The target was a nucleotidyltransferase domain-containing protein from the PVC group.

Target sequence: MSGARTVERRRAPQLARRYARALRAELAGQVRLITLYGSRARGDAHAGSDYDFLVVLDSPTQKERETVMATGAQLLLETDQLCTALVYSPEQWEQVQQSPLGWNILREGVEL

Starting minibinder sequence: MSEKELFEEFEKKVEEYKKILKSISDDERLERLFERIKEKAEKSIGQPAEVWMELLESFVMRILKKK

A model of the two together, with the target as the first chain:
């Protein structure tokens, strides 16, 4: 039965929530969307599985891309967990939604 | 640039950063983490690989700064 599961559904793993908080702290109001996808979002991950993120920023600059990468690198050092991100503008994300990658993110993604 | 040329350029940069990492650390854990980033990047060749190279660079530079 699906109705009783609404409260418990789609809770993001603690590491994914930590990653999203760190990004928002560094990038503040520039972040439009952070979504976990892949095996960690589907719930079929094993202990060594990566965390795959979609990060949509208003107008991503090189410095902002570097910030996203540095956040992932820091968490990797602290936790041994690989956090990787695809960084798009809203326009780029609209285009990706027309592809199998975008379909998978929309279907299985956990928004953070 | 062809997919072969992109792969060769990627491998050249990977070797450069691997040498840097080995010059500052004998830590097997850090080598395993480096290899995980490399493997992820290899699965992405044929797409813009710049993001993965930036992650690899950021990883090595953070280790360097902690020394």
């Amino acid at each position: 039965m699906s109705g009783a599961r609404t409260v418990e559904r789609r809770r993001a793993p603690q590491l994914a929530r930590r990653y999203a908080r760190a990004l928002r702290a560094e990038l503040a109001g520039q972040v439009r969307l952070i979504t976990l996808y892949g095996s960690r979002a589907r719930g079929d991950a094993h202990a060594g599985s990566d965390y795959d993120f979609l990060v949509v920023l208003d107008s991503p600059t090189q410095k902002e891309r570097e910030t996203v990468m540095a956040t992932g690198a820091q968490l990797l050092l602290e936790t041994d967990q690989l956090c990787t991100a695809l960084v798009y503008s809203p326009e780029q994300w609209e285009q990706v939604q027309q592809s199998p990658l975008g379909w998978n993110i929309l279907r299985e993604g956990v928004e953070l | 640039m062809s997919e072969k040329e992109l792969f060769e350029e990627f491998e050249k940069k990977v070797e450069e950063y691997k040498k840097i990492l080995k010059s500052i650390s004998d830590d097997e854990r850090l080598e395993r983490l480096f290899e995980r980033i490399k493997e992820k990047a290899e699965k992405s060749i044929g797409q813009p690989a710049e993001v993965w190279m930036e992650l690899l660079e950021s990883f090595v530079m953070r280790i360097l700064k902690k020394k």

All structures and binding outcomes here were computed, and no affinity measurement backs them.

## Candidate 1: Arg29→Lys

With Arg29→Lys, the binder was about as likely to bind, by the model, as the parent sequence (the best design so far, here the starting one). In the binder's second helix, Arg29 had formed a salt bridge with target Asp80 and a hydrogen bond to the backbone of target Leu77. Lysine kept the positive charge and the bridge, and losing the hydrogen bond had no evident cost here. The substitution was not kept.

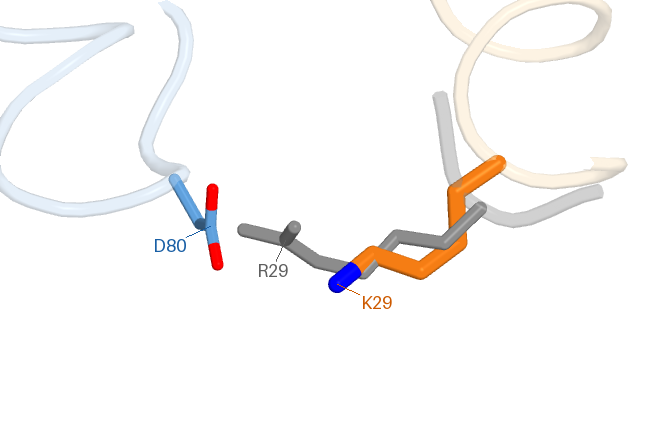
Arg29→Lys near target Asp80, with the old side chain in gray, the new one in orange and target residues in blue. The close-ups each come from a single predicted structure, whose polar contacts are dashed; the description keeps to bonds found in a majority of the models.

## Candidate 2: Lys40→Phe

Lys40→Phe made the binder much less likely to bind, by the model. Farther along the second helix, Lys40 had paired with the target's Asp50 and Asp52 while lying against its Leu82 and Thr84. The candidate had no reliable modelled pose, probably because an uncharged ring could not satisfy those aspartates. Lysine stayed.

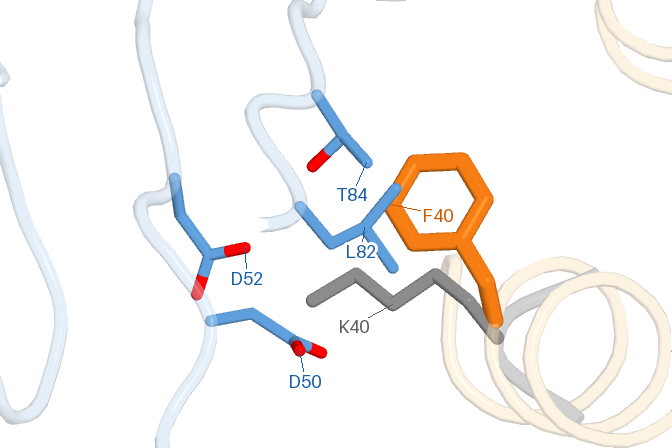
Lys40→Phe overlaid on the parent's pose, with target Asp50, Asp52, Leu82 and Thr84.

## Candidate 3: Lys40→Leu

The model rated Lys40→Leu less likely to bind than the parent sequence. Leucine could in principle imitate the hydrocarbon stem of lysine, but not its charged tip, and the binder's placement was again uncertain. Hydrophobic contact alone seemed insufficient beside the target's aspartates, and the substitution was dropped.

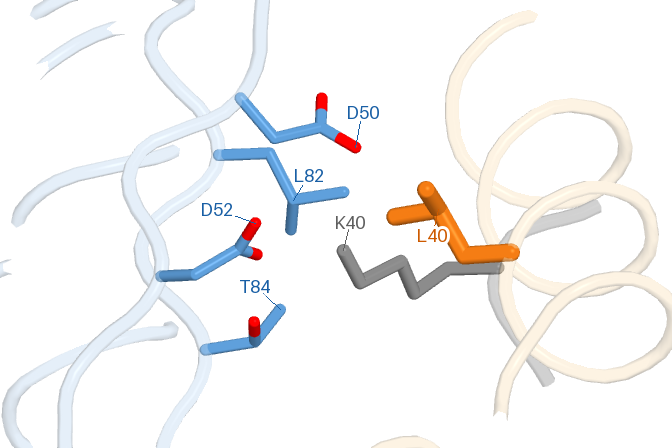
Lys40→Leu overlaid on the parent's pose, with target Asp50, Asp52, Leu82 and Thr84.

## Candidate 4: Arg36→Tyr

Arg36→Tyr lowered the predicted likelihood of binding. One helical turn before position 40, Arg36 had reached across the target's loops, pairing with Asp50, hydrogen-bonding to the Asp80 backbone and touching Leu82. No dependable pose emerged with tyrosine, which may have lacked the charge and flexibility to serve these partners. Arginine was retained.

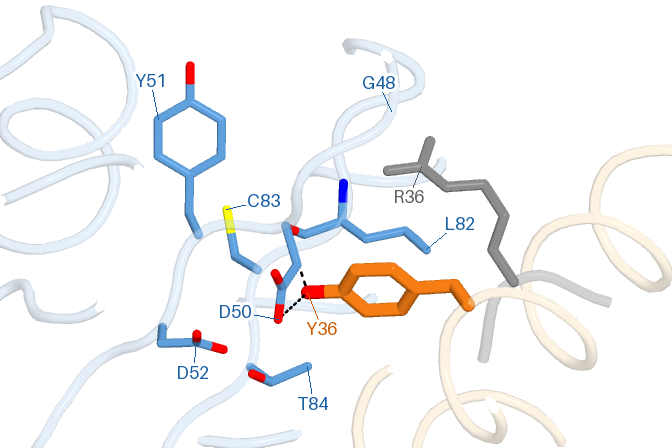
Arg36→Tyr, with target residues including Asp50, Asp52, Leu82 and Thr84.

## Candidate 5: Ile37→Thr

The candidate carrying Ile37→Thr was less likely to bind, by the model. In the second helix, Ile37 had rested against target Leu76. Threonine only grazed that leucine and target Leu82, and binder Arg36 lost contact with Leu82. The smaller, more polar side chain probably covered this hydrophobic patch poorly, and it was discarded.

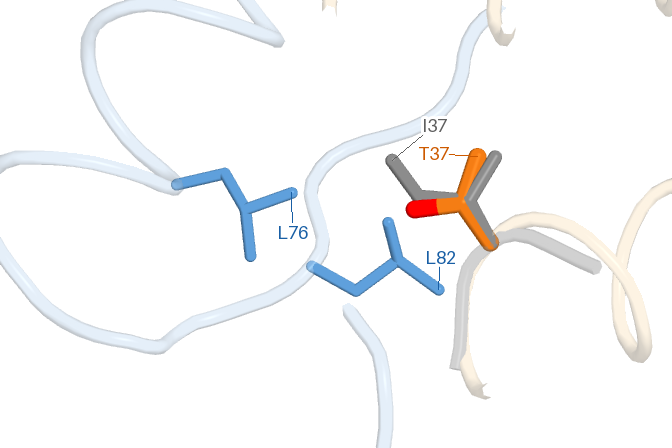
Ile37→Thr beside target Leu76 and Leu82.

## Candidate 6: Leu33→Gly

After Leu33→Gly, binding was predicted to be less likely. Leu33, also in the second helix, had nestled against target Leu76 and Asp80, whereas glycine hardly reached Leu76. Binder Arg32 replaced Arg29 as the partner of Asp80, and binder Leu55 and Arg62 lost contact with target Met69 and Ala70, respectively. Removing the side chain probably loosened the fit. Leucine remained.

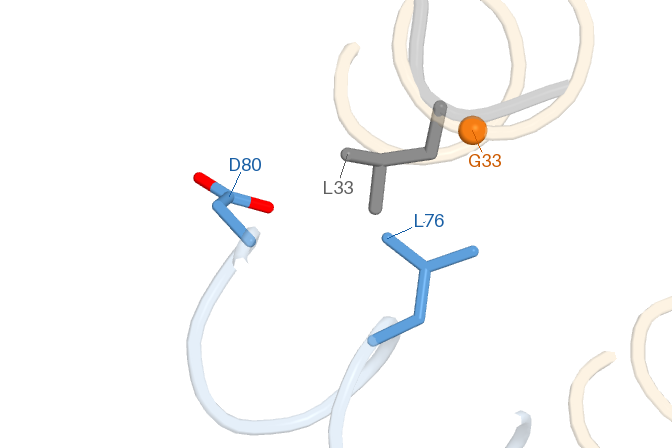
Leu33→Gly beside target Leu76 and Asp80.

## Candidate 7: Ser58→Asn

Ser58→Asn left the predicted likelihood of binding essentially unchanged. Ser58, in the binder's third helix, had lain against target Met69, and the larger asparagine also reached target Ala70. Meanwhile, binder Leu55 lost Met69 and binder Arg62 lost Ala70, so contact seemed to be redistributed with no net gain. The parent sequence stood.

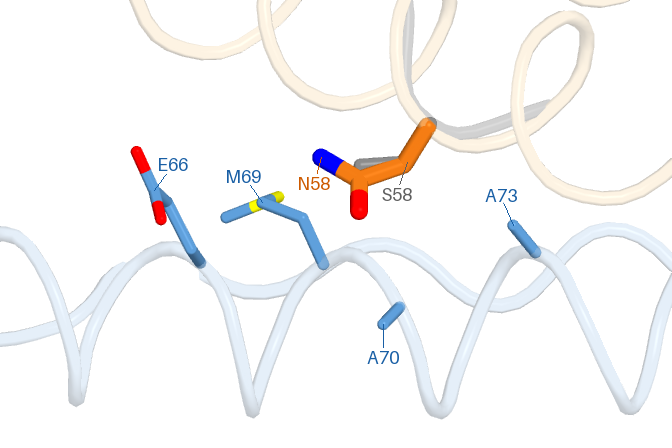
Ser58→Asn, with target Glu66, Met69, Ala70 and Ala73.

## Candidate 8: Ile37→Arg

By the model, Ile37→Arg left the binder far less likely to bind. The compact hydrocarbon that had met target Leu76 became a long, charged side chain, and no trustworthy pose was found. Burying a charge against leucine is costly, which plausibly explained the result. The substitution was set aside.

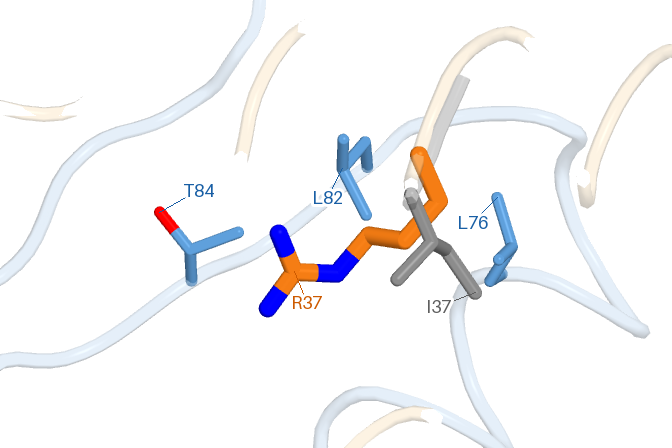
Ile37→Arg overlaid on the parent's pose, with target Leu76, Leu82 and Thr84.

## Candidate 9: Ile37→Tyr

A large fall in the predicted likelihood of binding followed Ile37→Tyr. The model could not place this candidate with confidence. Tyrosine's broad ring and polar hydroxyl may both have been hard to accommodate where isoleucine had fitted against target Leu76. Ile37 was kept.

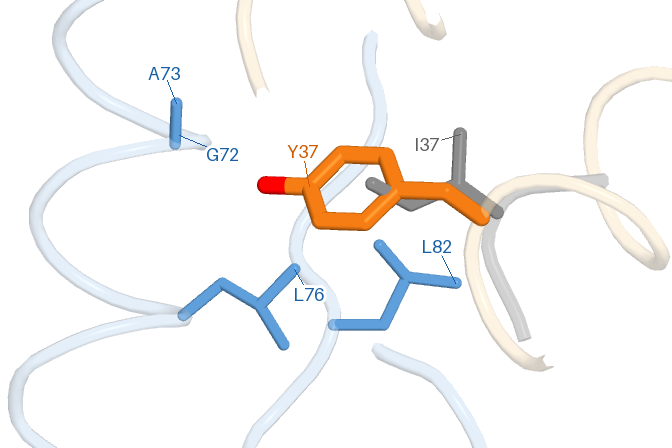
Ile37→Tyr overlaid on the parent's pose, with target Gly72, Ala73, Leu76 and Leu82.

## Candidate 10: Arg62→Trp

Arg62→Trp gave a candidate that was less likely to bind, by the model. From the third helix, Arg62 had stretched over the target's helical residues Ala70, Ala73, Gln74 and Leu77, donating a hydrogen bond to the Ala70 backbone. With tryptophan, the pose was unresolved. A rigid ring system presumably could not follow this surface as the flexible arginine had, and it was not adopted.

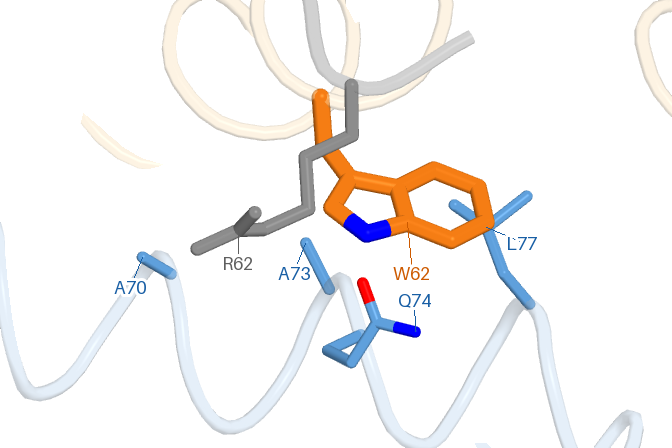
Arg62→Trp overlaid on the parent's pose, with target Ala70, Ala73, Gln74 and Leu77.

## Candidate 11: Arg29→Ala

The model found Arg29→Ala roughly as likely to bind as the parent sequence. Alanine gave up arginine's links to target Leu77 and Asp80 and made no consistent contact of its own. The binder shifted, bringing its Leu33 and Ile37 onto target Leu82 and away from target Asp80 and Leu76, respectively. This rearrangement may have offset the loss, but the parent sequence was retained.

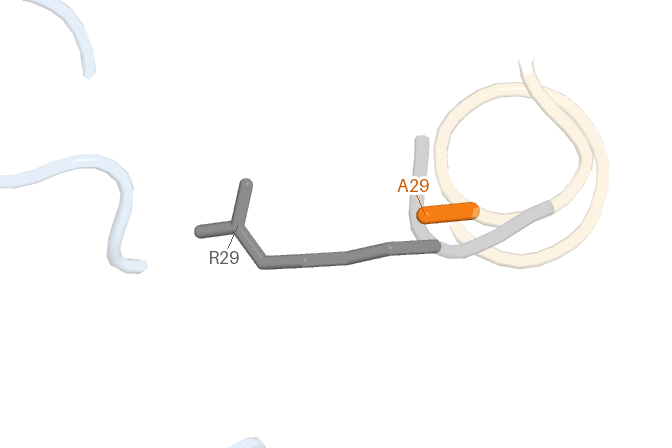
Arg29→Ala with the old binder overlaid on the new pose, where no target residue was near enough to draw.

## Candidate 12: Lys40→Arg

Lys40→Arg made the binder more likely to bind, by the model. Arginine preserved the salt bridges to target Asp50 and Asp52 and the contact with target Leu82, though not with Thr84. It gained no partners, so the advantage may have come from its guanidinium group, which is well shaped for pairing with carboxylates. Together with the phenylalanine and leucine results, this suggested a need for positive charge here. The candidate became the parent sequence.

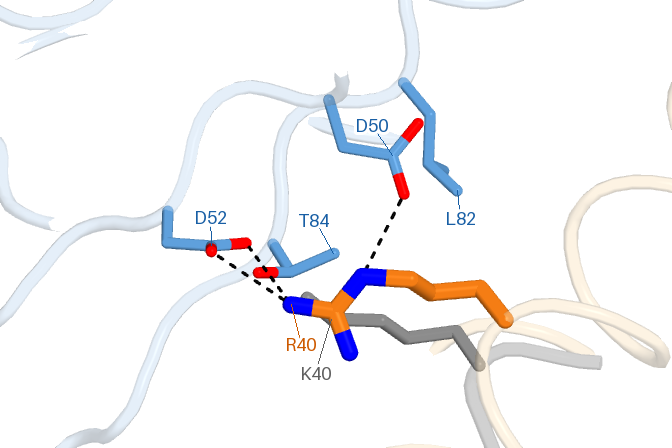
Lys40→Arg, with target Asp50, Asp52, Leu82 and Thr84.

## Candidate 13: Leu33→Ala

With Leu33→Ala, predicted binding became far less likely. A methyl group was probably too short to replace leucine against target Leu76 and Asp80, and no reliable pose resulted. The contacts did not explain why the drop exceeded that for glycine, which had been tested in a different parent sequence. Leu33 stayed.

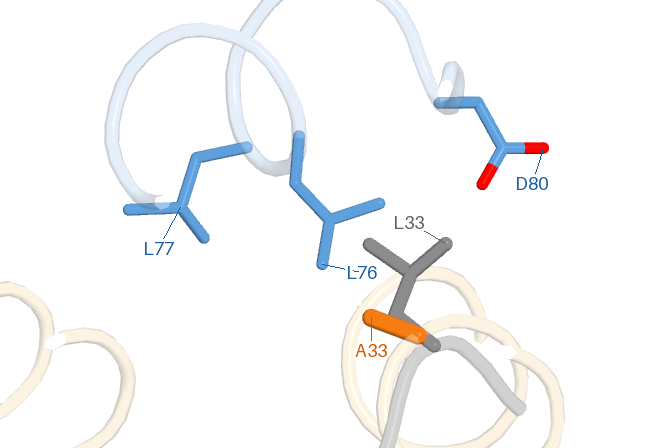
Leu33→Ala, with target Leu76, Leu77 and Asp80.

## Candidate 14: Val51→Ala

The model judged Val51→Ala more likely to bind than the parent sequence. In that parent, Val51 of the third helix had only brushed target Met69 and Ala85, and alanine still brushed Met69. These slight contacts did not account for the gain, although alanine's greater preference for helices may have contributed. Ala51 was carried forward alongside Arg40.

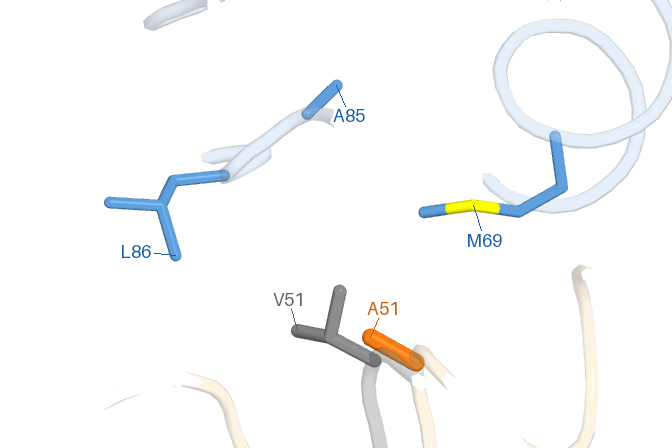
Val51→Ala, with target Met69, Ala85 and Leu86.

## Candidate 15: Arg29→Lys

In the parent sequence containing Arg40 and Ala51, Arg29→Lys was less likely to bind, by the model. As before, lysine kept the bridge to target Asp80 and lost the hydrogen bond to the target's Leu77 backbone. This time binder Ile63 also lost contact with Leu77, and binder Arg36 again left target Leu82. A previously neutral substitution thus appeared to depend on its background, and it was rejected.

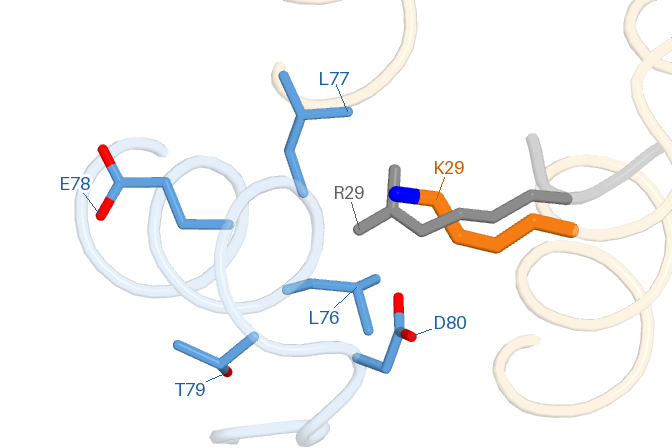
Arg29→Lys beside the target segment from Leu76 to Asp80.

## Candidate 16: Leu33→Phe

Leu33→Phe sharply reduced the modelled likelihood of binding. The ring touched target Leu76 and Leu82 in place of Leu76 and Asp80. Binder Gln47 gained a hydrogen bond to target Tyr37, but binder Arg29, Ile37 and Leu55 lost their links to target Asp80, Leu76 and Ala73, respectively. With smaller residues also faring poorly, this site seemed to need leucine's size and shape. The parent sequence was unchanged.

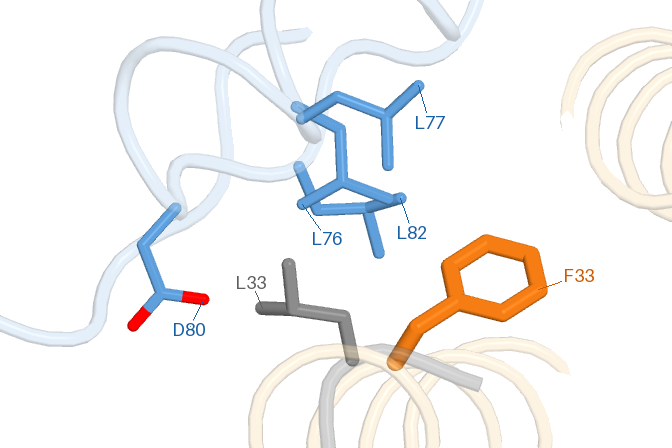
Leu33→Phe, with target Leu76, Leu77, Asp80 and Leu82.

## Candidate 17: Ile37→Phe

Binding was less likely with Ile37→Phe, by the model. Phenylalanine kept the contact with target Leu76 and added Leu82, while binder Gln47 gained hydrogen bonds to target Tyr37 and Thr84. However, binder Arg36 lost target Leu82 and binder Ile63 lost target Leu77. The ring may have disturbed the surrounding fit, so new contacts did not amount to a better prediction. Isoleucine remained.

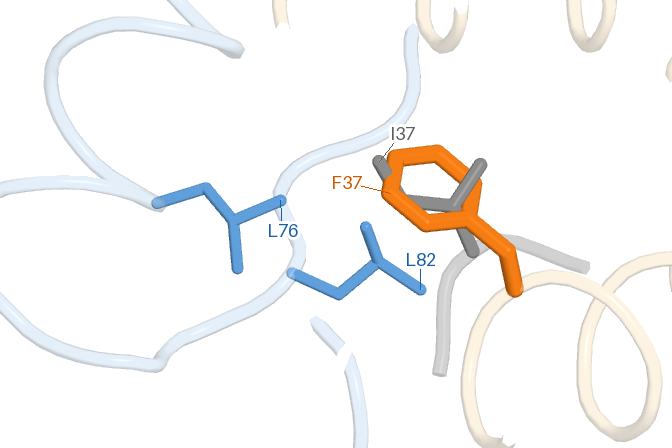
Ile37→Phe beside target Leu76 and Leu82.

## Candidate 18: Leu55→Thr

The Leu55→Thr candidate was much less likely to bind, by the model. In the parent sequence, Leu55 had extended from the third helix onto target Ala73, whereas threonine merely skimmed target Met69. A short, polar side chain probably left this nonpolar surface underfilled. The substitution was not carried forward.

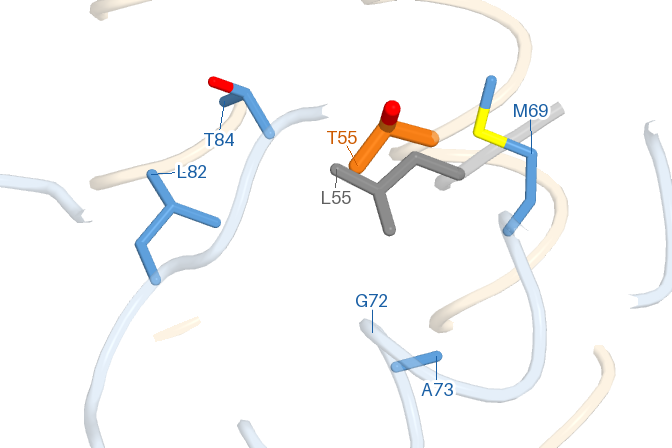
Leu55→Thr, with target Met69, Gly72, Ala73, Leu82 and Thr84.

## Candidate 19: Pro48→Glu

Pro48→Glu raised the predicted likelihood of binding. Near the start of the third helix, Pro48 had made only glancing contact with target Leu86. Glutamate lay against that leucine and hydrogen-bonded to target Tyr37. Its longer reach and polar tip apparently outweighed the loss of the salt bridge between binder Arg36 and target Asp50. The substitution was kept.

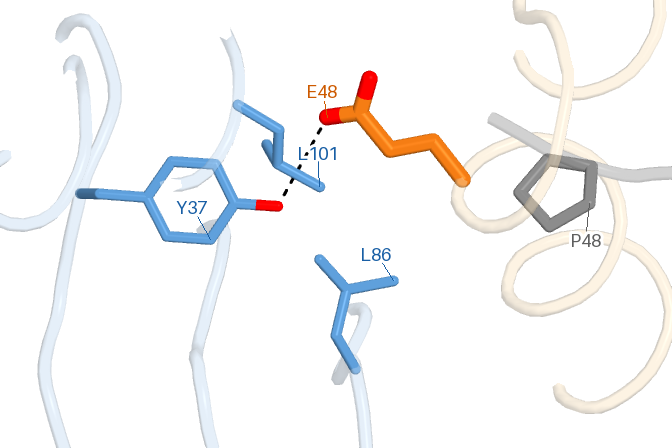
Pro48→Glu with the old binder overlaid on the new pose, beside target Tyr37, Leu86 and Leu101.

## The resulting design

The best design combined Lys40→Arg/Pro48→Glu/Val51→Ala. By the model, it was far more likely to bind than the starting sequence, and its interface was predicted with confidence.

Final sequence: MSEKELFEEFEKKVEEYKKILKSISDDERLERLFERIKERAEKSIGQEAEAWMELLESFVMRILKKK

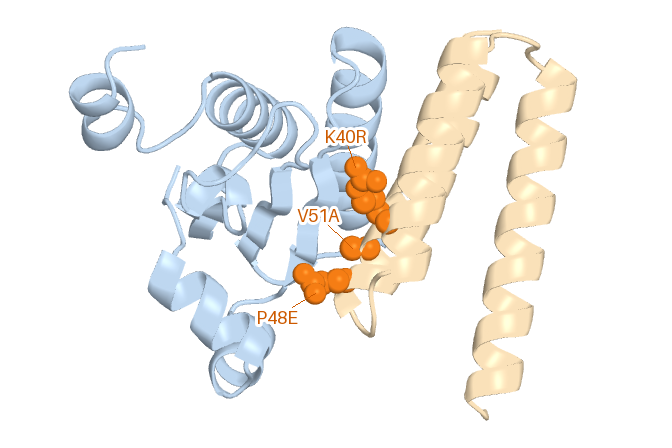
The final complex, with the target in pale blue, the binder in pale orange and the substituted side chains as orange spheres.

## What the predictions favored

The predictions favored medium-sized aliphatic side chains at the center of the interface: binder Leu33 and Ile37 against target Leu76, and binder Leu55 against target Gly72 and Ala73. Smaller residues fared worse at all these positions, as did aromatic rings at 33 and 37 and arginine at 37. Binder Trp52, Phe59 and Ile63 extended the hydrophobic face, though none was varied.

Facing the target's acidic loops, the predictions favored positive charge, most clearly arginine at binder position 40, which paired with target Asp50 in the final model. Hydrophobic replacements scored against the design there, as did aromatic replacements of binder Arg36 and of Arg62, which lay along the target helix. Binder Arg29, paired with target Asp80, was replaceable in the starting sequence but preferable to lysine later.

Along the third helix, the model accepted serine or asparagine at binder position 58, preferred a small alanine at 51, and favored a glutamate at 48 that could reach target Tyr37 and Leu86. Overall, the predictions favored preserving the close-fitting hydrophobic center, avoiding gaps or added bulk within it, and refining the charged and lightly engaged positions around it.